# Binder design against Calmodulin-like protein 4

Target, Calmodulin-like protein 4: MAKFLSQDAIQKFKECFSLYDKKGKGKIPAGDLLTVMRCLGTCPTPGEVTRHLQVHKIGKDGEVDFSTFLTIMYRQQKQEDPENEIMVAMLMSDKQKKGVIPLKELRAKLTQMGEKLTPEEVDDLLKGVKVGPDGMVKYEEFVRQITLPVPDY

Starting minibinder: SRLERKIERLRERYGADDPATQEAVLLLEEYARSPSAQRRAREYALRFLSPEAASAILRWTLFQIVLEEGAEGDDEEDEEKFIEYARFLANRR

In silico complex, binder last:
């Protein structure tokens, strides 16, 4: 049966997809697929994108139509495990497996590495995080909190 | 380049045909590309996803942090952590 996505989700996917559909033909270059998927909240690896393209018999110089894109997004969302993925990343920084990270270290990494979020963006991400009296965050609790289903706000 | 040398070392040490090695190489090659496309993805996520997209942004940011630490690290311990992360990703299905 056709997978039911919310009307809001399909609209957001179409808006982002359309930014990369330069010719208005309902297709995007396969080379943009990774970027569009990440814009829309999935975290595919380059290897996963290659596999999606292979399954749909699309060469790396080919194009992806919107219907195929929706199928790929659905498949990718089903295979991702956001809670576990964040936990694995946190555990890699916790050599002694103490289950905690200093709040200062977490803030420093988020502002200084990767995307280099602004302090305001970091404050928004960490809103509501529970910090122990020693300045430490129990990241398992934090990860579970931020990976709960997104509310309908 | 330093990343090309790191790639050769990973292939030699962990096996060129190993799925974790192949994933690690792909991750390092992505890191070597211009980050402007990745920044555009973040800007779109912040603009077009609702404010409740915090977990998606965090996942993306942490993924990039692990990539940066793996690409910049010369320590054998950092290399082992990076290959284990790549193995985790390669087994995600």
């Amino acid at each position: 049966m056709a997978k039911f996505l919310s009307q809001d989700a399909i609209q957001k996917f179409k808006e982002c997809f359309s930014l990369y559909d330069k010719k208005g033909k309902g297709k995007i270059p396969a080379g943009d697929l990774l970027t569009v998927m990440r814009c829309l909240g999935t975290c595919p690896t380059p290897g996963e994108v290659t596999r999606h393209l292979q399954v749909h018999k699309i060469g790396k110089d080919g194009e992806v139509d919107f219907s195929t894109f929706l199928t790929i997004m659905y498949r990718q969302q089903k295979q991702e495990d956001p809670e576990n993925e964040i936990m694995v990343a946190m555990l890699m920084s916790d050599k002694q497996k103490k289950g905690v990270i200093p709040l200062k270290e977490l803030r420093a990494k988020l502002t200084q590495m990767g995307e280099k979020l602004t302090p305001e963006e970091v404050d928004d991400l960490l809103k509501g995080v529970k910090v122990g009296p020693d300045g430490m965050v129990k990241y398992e609790e934090f990860v579970r909190q931020i990976t709960l289903p997104v509310p309908d706000y | 380049s330093r990343l090309e040398r790191k790639i050769e070392r990973l292939r030699e040490r962990y096996g060129a045909d190993d799925p974790a090695t192949q994933e690690a190489v792909l991750l390092l090659e992505e890191y070597a590309r211009s980050p402007s496309a990745q920044r555009r993805a973040r800007e779109y996520a912040l603009r077009f996803l609702s404010p409740e997209a915090a977990s998606a942004i965090l996942r993306w940011t942490l993924f990039q942090i692990v990539l940066e630490e793996g690409a910049e690290g010369d320590d054998e311990e950092d290399e082992e952590k990076f290959i284990e992360y790549a193995r985790f990703l390669a087994n995600r299905r």

All structures and outcomes here come from computation, and none is a laboratory measurement.

## 1. Leu49 to Asp

Binder Leu49 sits in a loop and only grazes the target's Gly41. With Asp there, predicted affinity is higher, and the mutation is kept. Asp49 has no steady target contact, while binder Tyr85 gains packing on the target's Ala89 and several helix 4 contacts drop away. These shifts do not explain the gain, though a charged side chain may suit an exposed loop better than leucine.

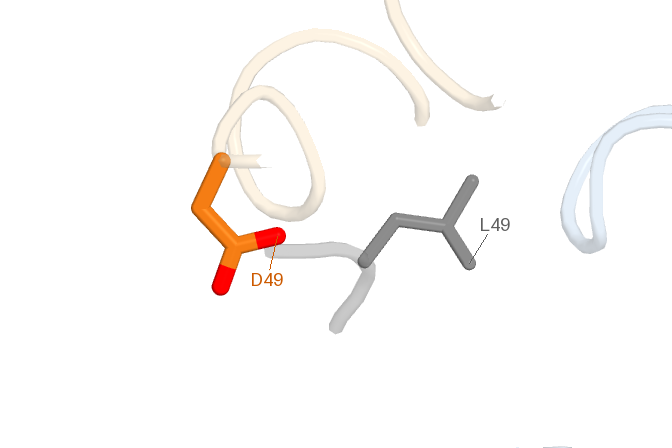
Leu49 to Asp, with the old binder laid onto the new pose, the old side chain gray and the new one orange; target residues, blue in other close-ups, are too distant to be drawn. In every panel, a dashed line is a polar contact in that particular model; the text goes by what most predictions agree on, which may be fewer bonds.

## 2. Ile65 to Gln

Ile65, in binder helix 4, packs against the target's Lys109 and Met113. Gln is expected to reduce affinity greatly, so Ile stays. Gln65 keeps both contacts and hydrogen bonds to the target's Ser93 and Lys109, but binder Glu68 loses its bond to the target's Gly114 backbone. The new bonds probably cannot repay the cost of placing a polar amide against a largely nonpolar surface.

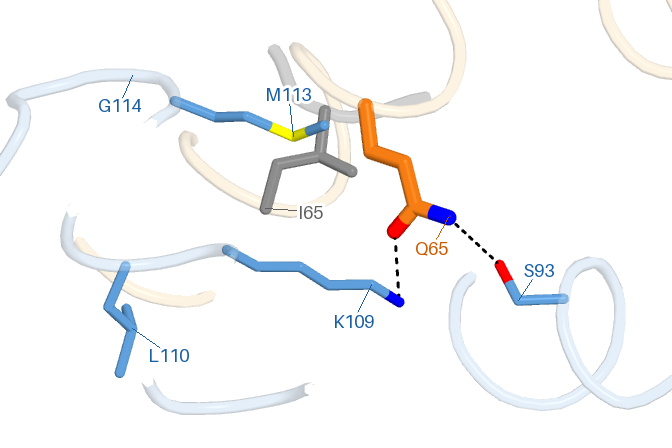
Ile65 to Gln, with target Ser93, Lys109, Leu110, Met113 and Gly114.

## 3. Leu89 to Glu

Binder Leu89, in helix 5, rests on the target's Thr45. The Glu variant scores far below the best design so far and is dropped. No reliable bound structure is predicted, so its contacts cannot be read. Plausibly, it removes nonpolar packing and brings a negative charge too near the target's Glu48 and Glu85.

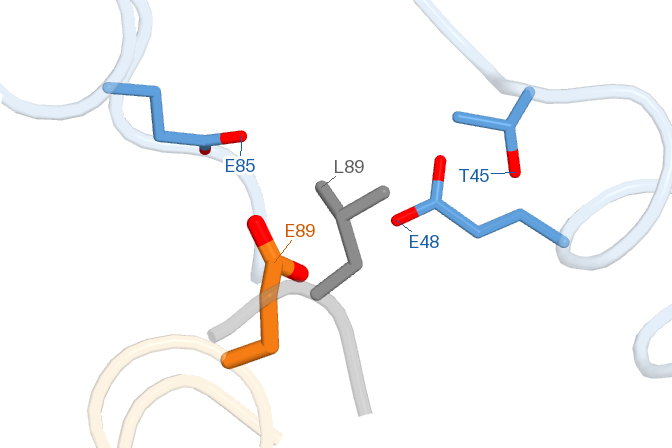
Leu89 to Glu, with target Thr45, Glu48 and Glu85.

## 4. Glu68 to Asn

Glu68, in binder helix 4, hydrogen bonds to the backbone of the target's Gly114. Asn is predicted to weaken binding and is not kept. It packs on the target's Met113 but lacks the hydrogen bond, likely because it is one carbon shorter.

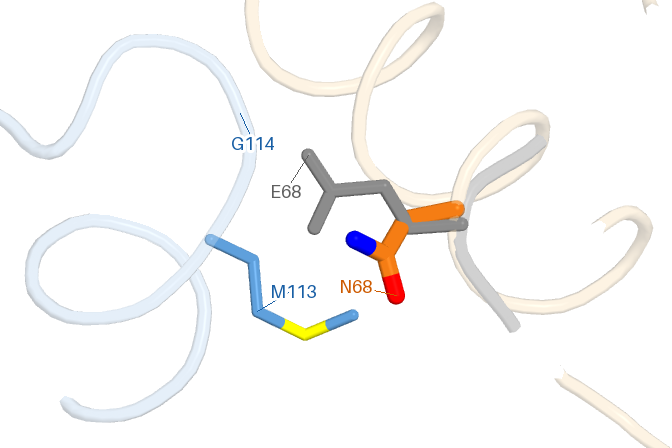
Glu68 to Asn, with target Met113 and Gly114.

## 5. Trp60 to Ala

Binder Trp60, in helix 4, lies against the target's Arg38. Predicted affinity is much lower with Ala, and Trp is retained. The variant's placement on the target is too uncertain to interpret. An indole ring offers a broad face to an arginine side chain, and a methyl group presumably leaves that space empty.

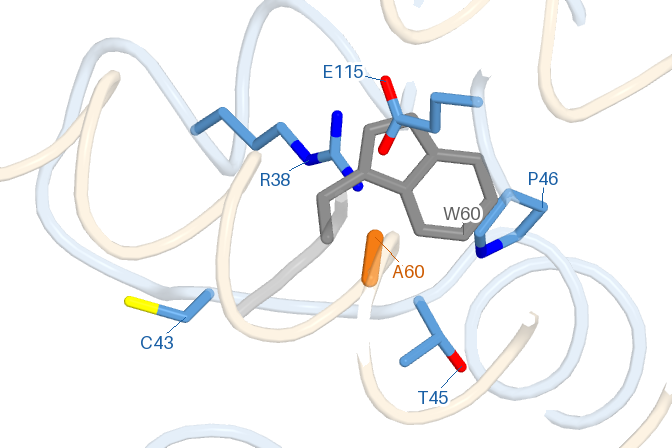
Trp60 to Ala, with target Arg38, Cys43, Thr45, Pro46 and Glu115.

## 6. Phe88 to Leu

Phe88, in binder helix 5, packs on the target's Glu85 and Val88. Leu is expected to enhance affinity and is carried forward. It keeps both contacts, and others appear: binder Leu27 meets the target's Thr45, binder Val66 meets the target's Met92, and binder Lys81 hydrogen bonds to that methionine's backbone. The smaller nonpolar side chain may let the helices settle more closely onto the target.

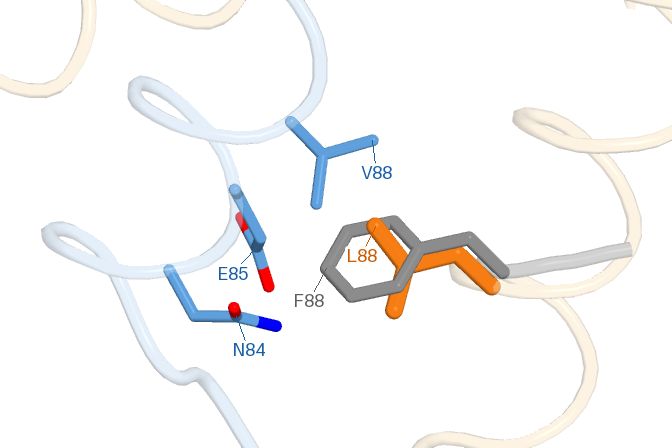
Phe88 to Leu, with target Asn84, Glu85 and Val88.

## 7. Arg39 to Glu

Binder Arg39, in helix 3, makes no lasting contact with the target. Reversing its charge is predicted to weaken binding, so Arg remains. Glu39 makes no lasting contact either, leaving the result unexplained by contacts. Longer-range electrostatics or an effect on the binder's own fold could be responsible.

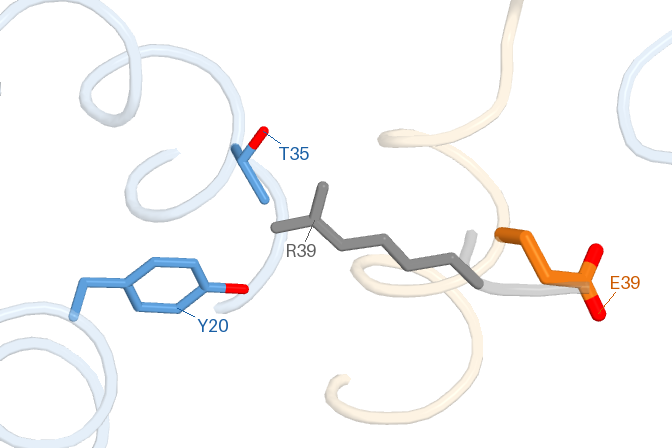
Arg39 to Glu, with target Tyr20 and Thr35.

## 8. Glu23 to Ala

Glu23, in binder helix 2, packs on the target's Thr45 and hydrogen bonds to it. The Ala variant scores below the best design so far and is set aside. Ala23 has no steady target contact, and binder Lys81 also loses its bond to the target's Met92 backbone. The likely cost is the missing carboxylate, a good acceptor for threonine's hydrogen bond.

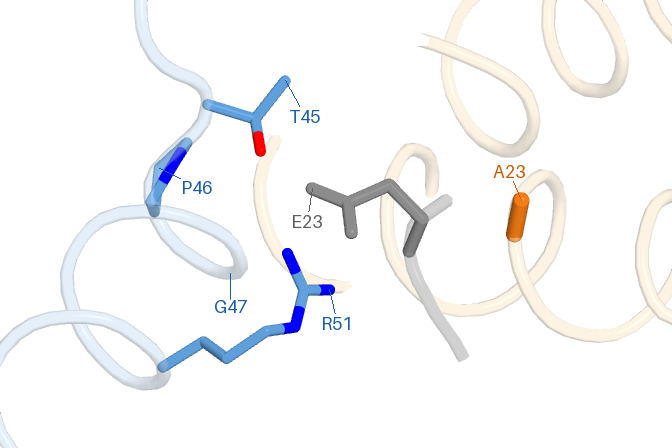
Glu23 to Ala, with target Thr45, Pro46, Gly47 and Arg51.

## 9. Leu58 to Phe

Binder Leu58, in helix 4, sits in a hydrophobic pocket formed by the target's Ile86, Leu125, Phe142 and Ile146. With Phe, predicted affinity is lower, and Leu stays. The ring touches all of these and the target's Leu110 too, while binder Val66 loses contact with the target's Met92. Leucine may already fill the pocket, so that extra bulk nudges the helix out of its best position.

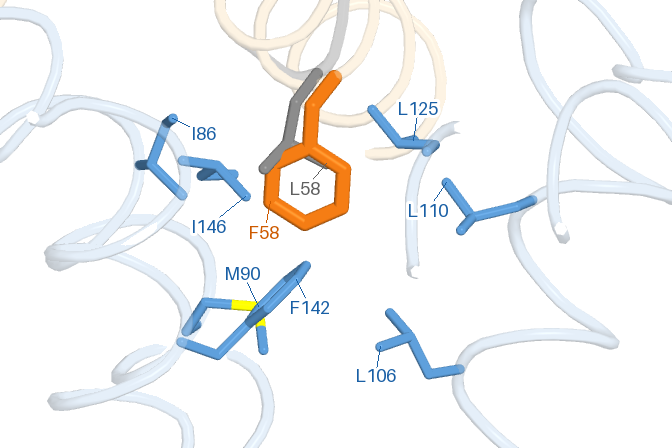
Leu58 to Phe, with target Ile86, Met90, Leu106, Leu110, Leu125, Phe142 and Ile146.

## 10. Gln38 to Leu, Gln64 to His and Glu68 to Gln

Binder Gln38, in helix 3, has no steady target contact. In helix 4, Gln64 packs on the target's Gly114 and Glu115 and hydrogen bonds to the Glu115 backbone. Binder Glu68 packs on the target's Met113 and bonds to the Gly114 backbone.

Together, the mutations are predicted to strengthen binding, and all three are kept. Leu38 brushes the target's Arg38 and Glu115. His64 preserves the old contacts and adds a hydrogen bond to the Glu115 side chain. Gln68 loses the Met113 packing but, unlike the shorter Asn, holds the Gly114 bond. Binder Glu69 loses its salt bridge to the target's Lys109. Better pairing with this target loop could account for the gain, but no single mutation can be credited.

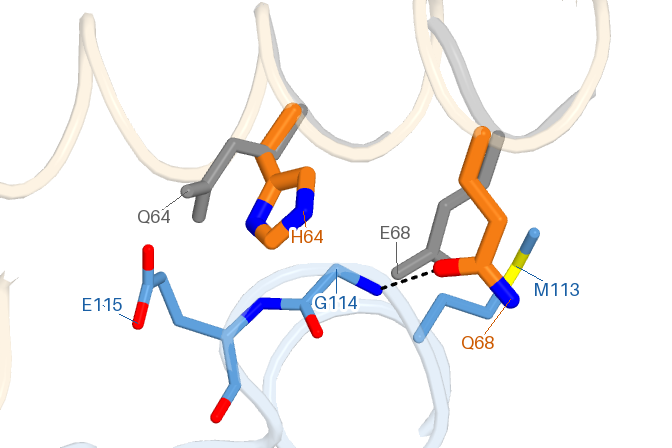
Gln64 to His and Glu68 to Gln, with target Met113, Gly114 and Glu115.

## 11. Glu30 to Asp

Glu30, in binder helix 2, forms a salt bridge with the target's Arg38 and packs on its Pro46. Asp is expected to reduce affinity and is not adopted. It still touches Pro46, but the salt bridge is gone. The charge is unchanged, so reach appears to be what matters.

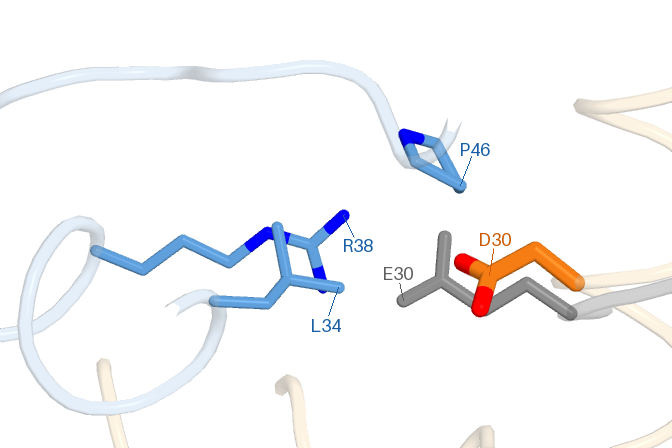
Glu30 to Asp, with target Leu34, Arg38 and Pro46.

## 12. Tyr44 to Phe

Binder Tyr44, in helix 3, packs on the target's Cys16, Cys39 and Leu40. Predicted affinity is about the same with Phe, and the design keeps Tyr. Phe44 packs on the target's Leu19 and Cys39, within the same nonpolar patch. This suggests that the hydroxyl contributes little.

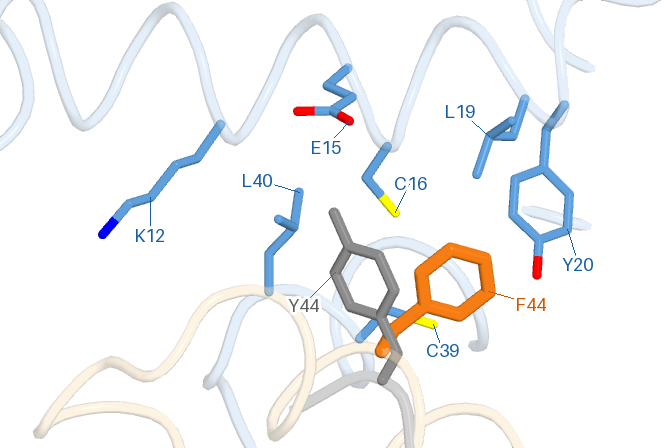
Tyr44 to Phe, with target Lys12, Glu15, Cys16, Leu19, Tyr20, Cys39 and Leu40.

## 13. Phe48 to Leu, Thr61 to Asp and Leu88 to Glu

Binder Phe48, in helix 3, packs on the target's Lys12. Thr61, in helix 4, touches the target's Leu110, and Leu88, in helix 5, touches the target's Glu85 and Val88.

The variant scores far below the best design so far, and none of its mutations is kept. Leu48 hardly reaches Lys12. Asp61 hydrogen bonds to the target's Glu115 backbone but lies against its Leu110 and Leu117, and Glu88 retains only the Val88 contact. Placing acids against nonpolar side chains and near target glutamates is probably costly, although the three effects cannot be separated.

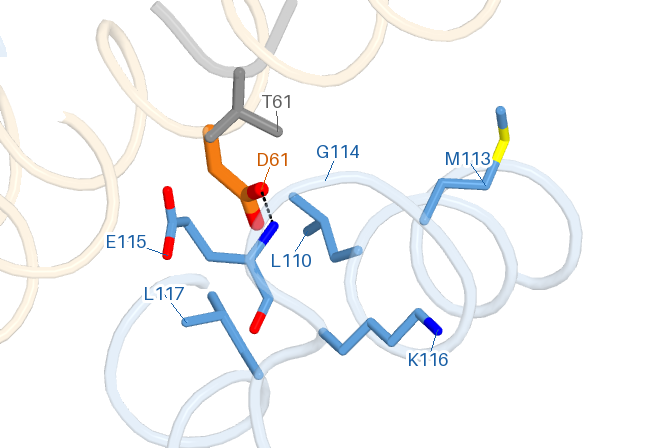
Thr61 to Asp, with target Leu110, Met113, Gly114, Glu115, Lys116 and Leu117.

## 14. Ile65 to Ser

Binder Ile65 still packs on the target's Lys109 and Met113. Ser is predicted to weaken binding, so Ile again stays. Ser65 touches only Met113. Since the larger Gln also fared poorly, the likely requirement is nonpolar bulk, which neither replacement supplies.

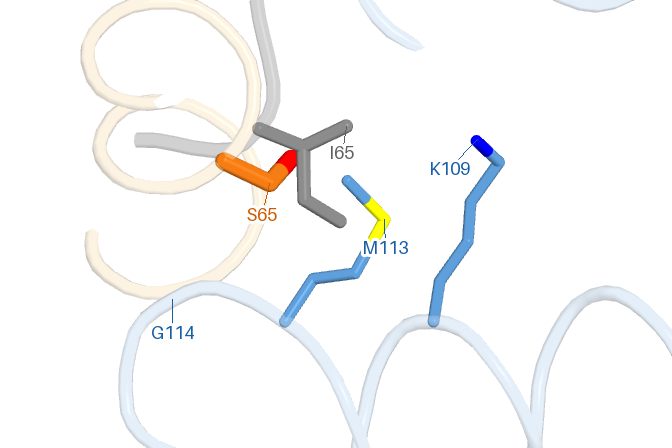
Ile65 to Ser, with target Lys109, Met113 and Gly114.

## 15. Lys81 to Gly

Lys81, in binder helix 5, packs on the target's Met92 and hydrogen bonds to its backbone, while lying near the like charge of the target's Lys95. Predicted affinity is lower with Gly, and Lys is retained. Gly81 scarcely touches Met92, and binder Tyr85 loses its packing there too. Any relief from repulsion seems outweighed by the lost contacts, and glycine may also loosen the helix.

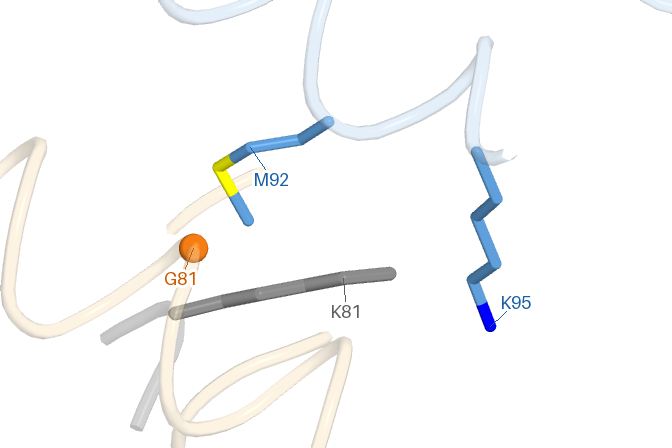
Lys81 to Gly, with target Met92 and Lys95.

## 16. Val66 to Leu

Binder Val66, in helix 4, makes only glancing contact with the target's Met92. Leu is expected to enhance affinity and is kept. It packs on both Ala89 and Met92 of the target, although binder His64 loses its bond to the target's Glu115 backbone and binder Glu77 its salt bridge to the target's Lys95. The longer side chain probably fills a nonpolar gap, and leucine also suits helices better than valine.

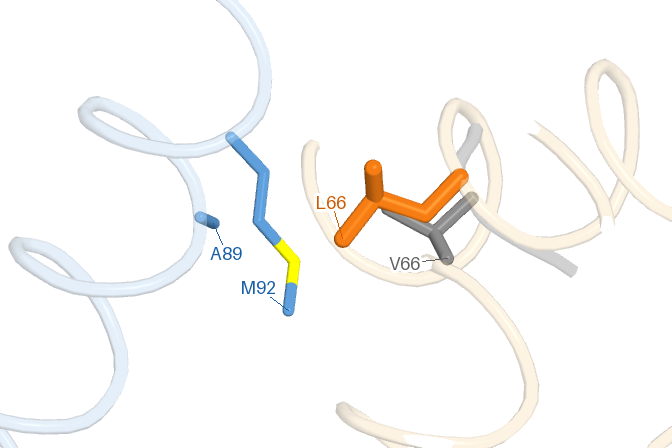
Val66 to Leu, with target Ala89 and Met92.

## The best design

The best design overall comes from variant 16 and carries six mutations: Gln38 to Leu, Leu49 to Asp, Gln64 to His, Val66 to Leu, Glu68 to Gln and Phe88 to Leu. It scores far above the starting design, and its interface is predicted with confidence.

Final sequence: SRLERKIERLRERYGADDPATQEAVLLLEEYARSPSALRRAREYALRFDSPEAASAILRWTLFHILLQEGAEGDDEEDEEKFIEYARLLANRR

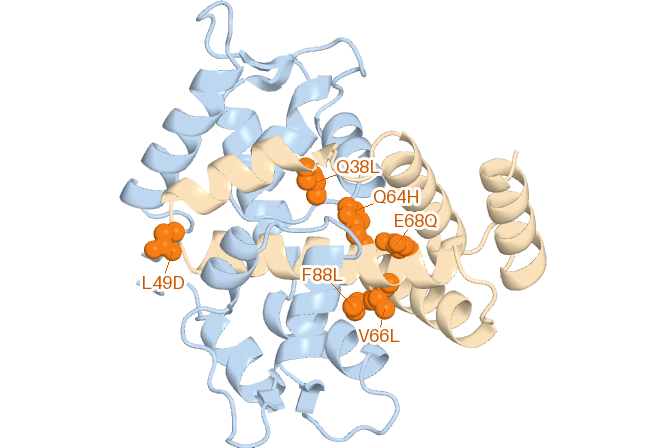
The whole final complex, with the target pale blue, the binder pale orange and the side chains that differ from the start as orange spheres.

## What this target wants from a binder

The predictions favor a well-fitted hydrophobic face on binder helix 4. Leu58 occupies the target's pocket of Ile86, Leu125, Phe142 and Ile146, and Trp60 covers the target's Arg38. Ile65 lies on the target's Lys109 and Met113, and Leu66 reaches its Ala89 and Met92. Helix 5 extends the packing with Leu88 on the target's Val88 and Leu89 on its Thr45. Size matters in both directions: Leu is favored over Phe at binder positions 58 and 88, but over Val at 66. Either Tyr or Phe serves at 44.

Around this core, the predictions favor polar side chains long enough to reach their partners. Binder Glu23 pairs with the target's Thr45, Glu30 with its Arg38, Gln68 with its Gly114 backbone and Lys81 with its Met92 backbone. Binder His64 bonds to the target's Glu115, though it was tested only alongside other mutations. Binder Arg42, Arg59 and Arg92 form salt bridges with target glutamates but were never varied. Asp49 and Arg39 are favored over the alternatives tried, without direct contacts to explain why.

The changes to avoid, on these predictions, are polar residues at binder position 65, an acid at 89, loss of the ring at 60, and shortened side chains at 23, 30, 68 or 81. Acids at 61 and 88 are also suspect, though they were tried only in combination.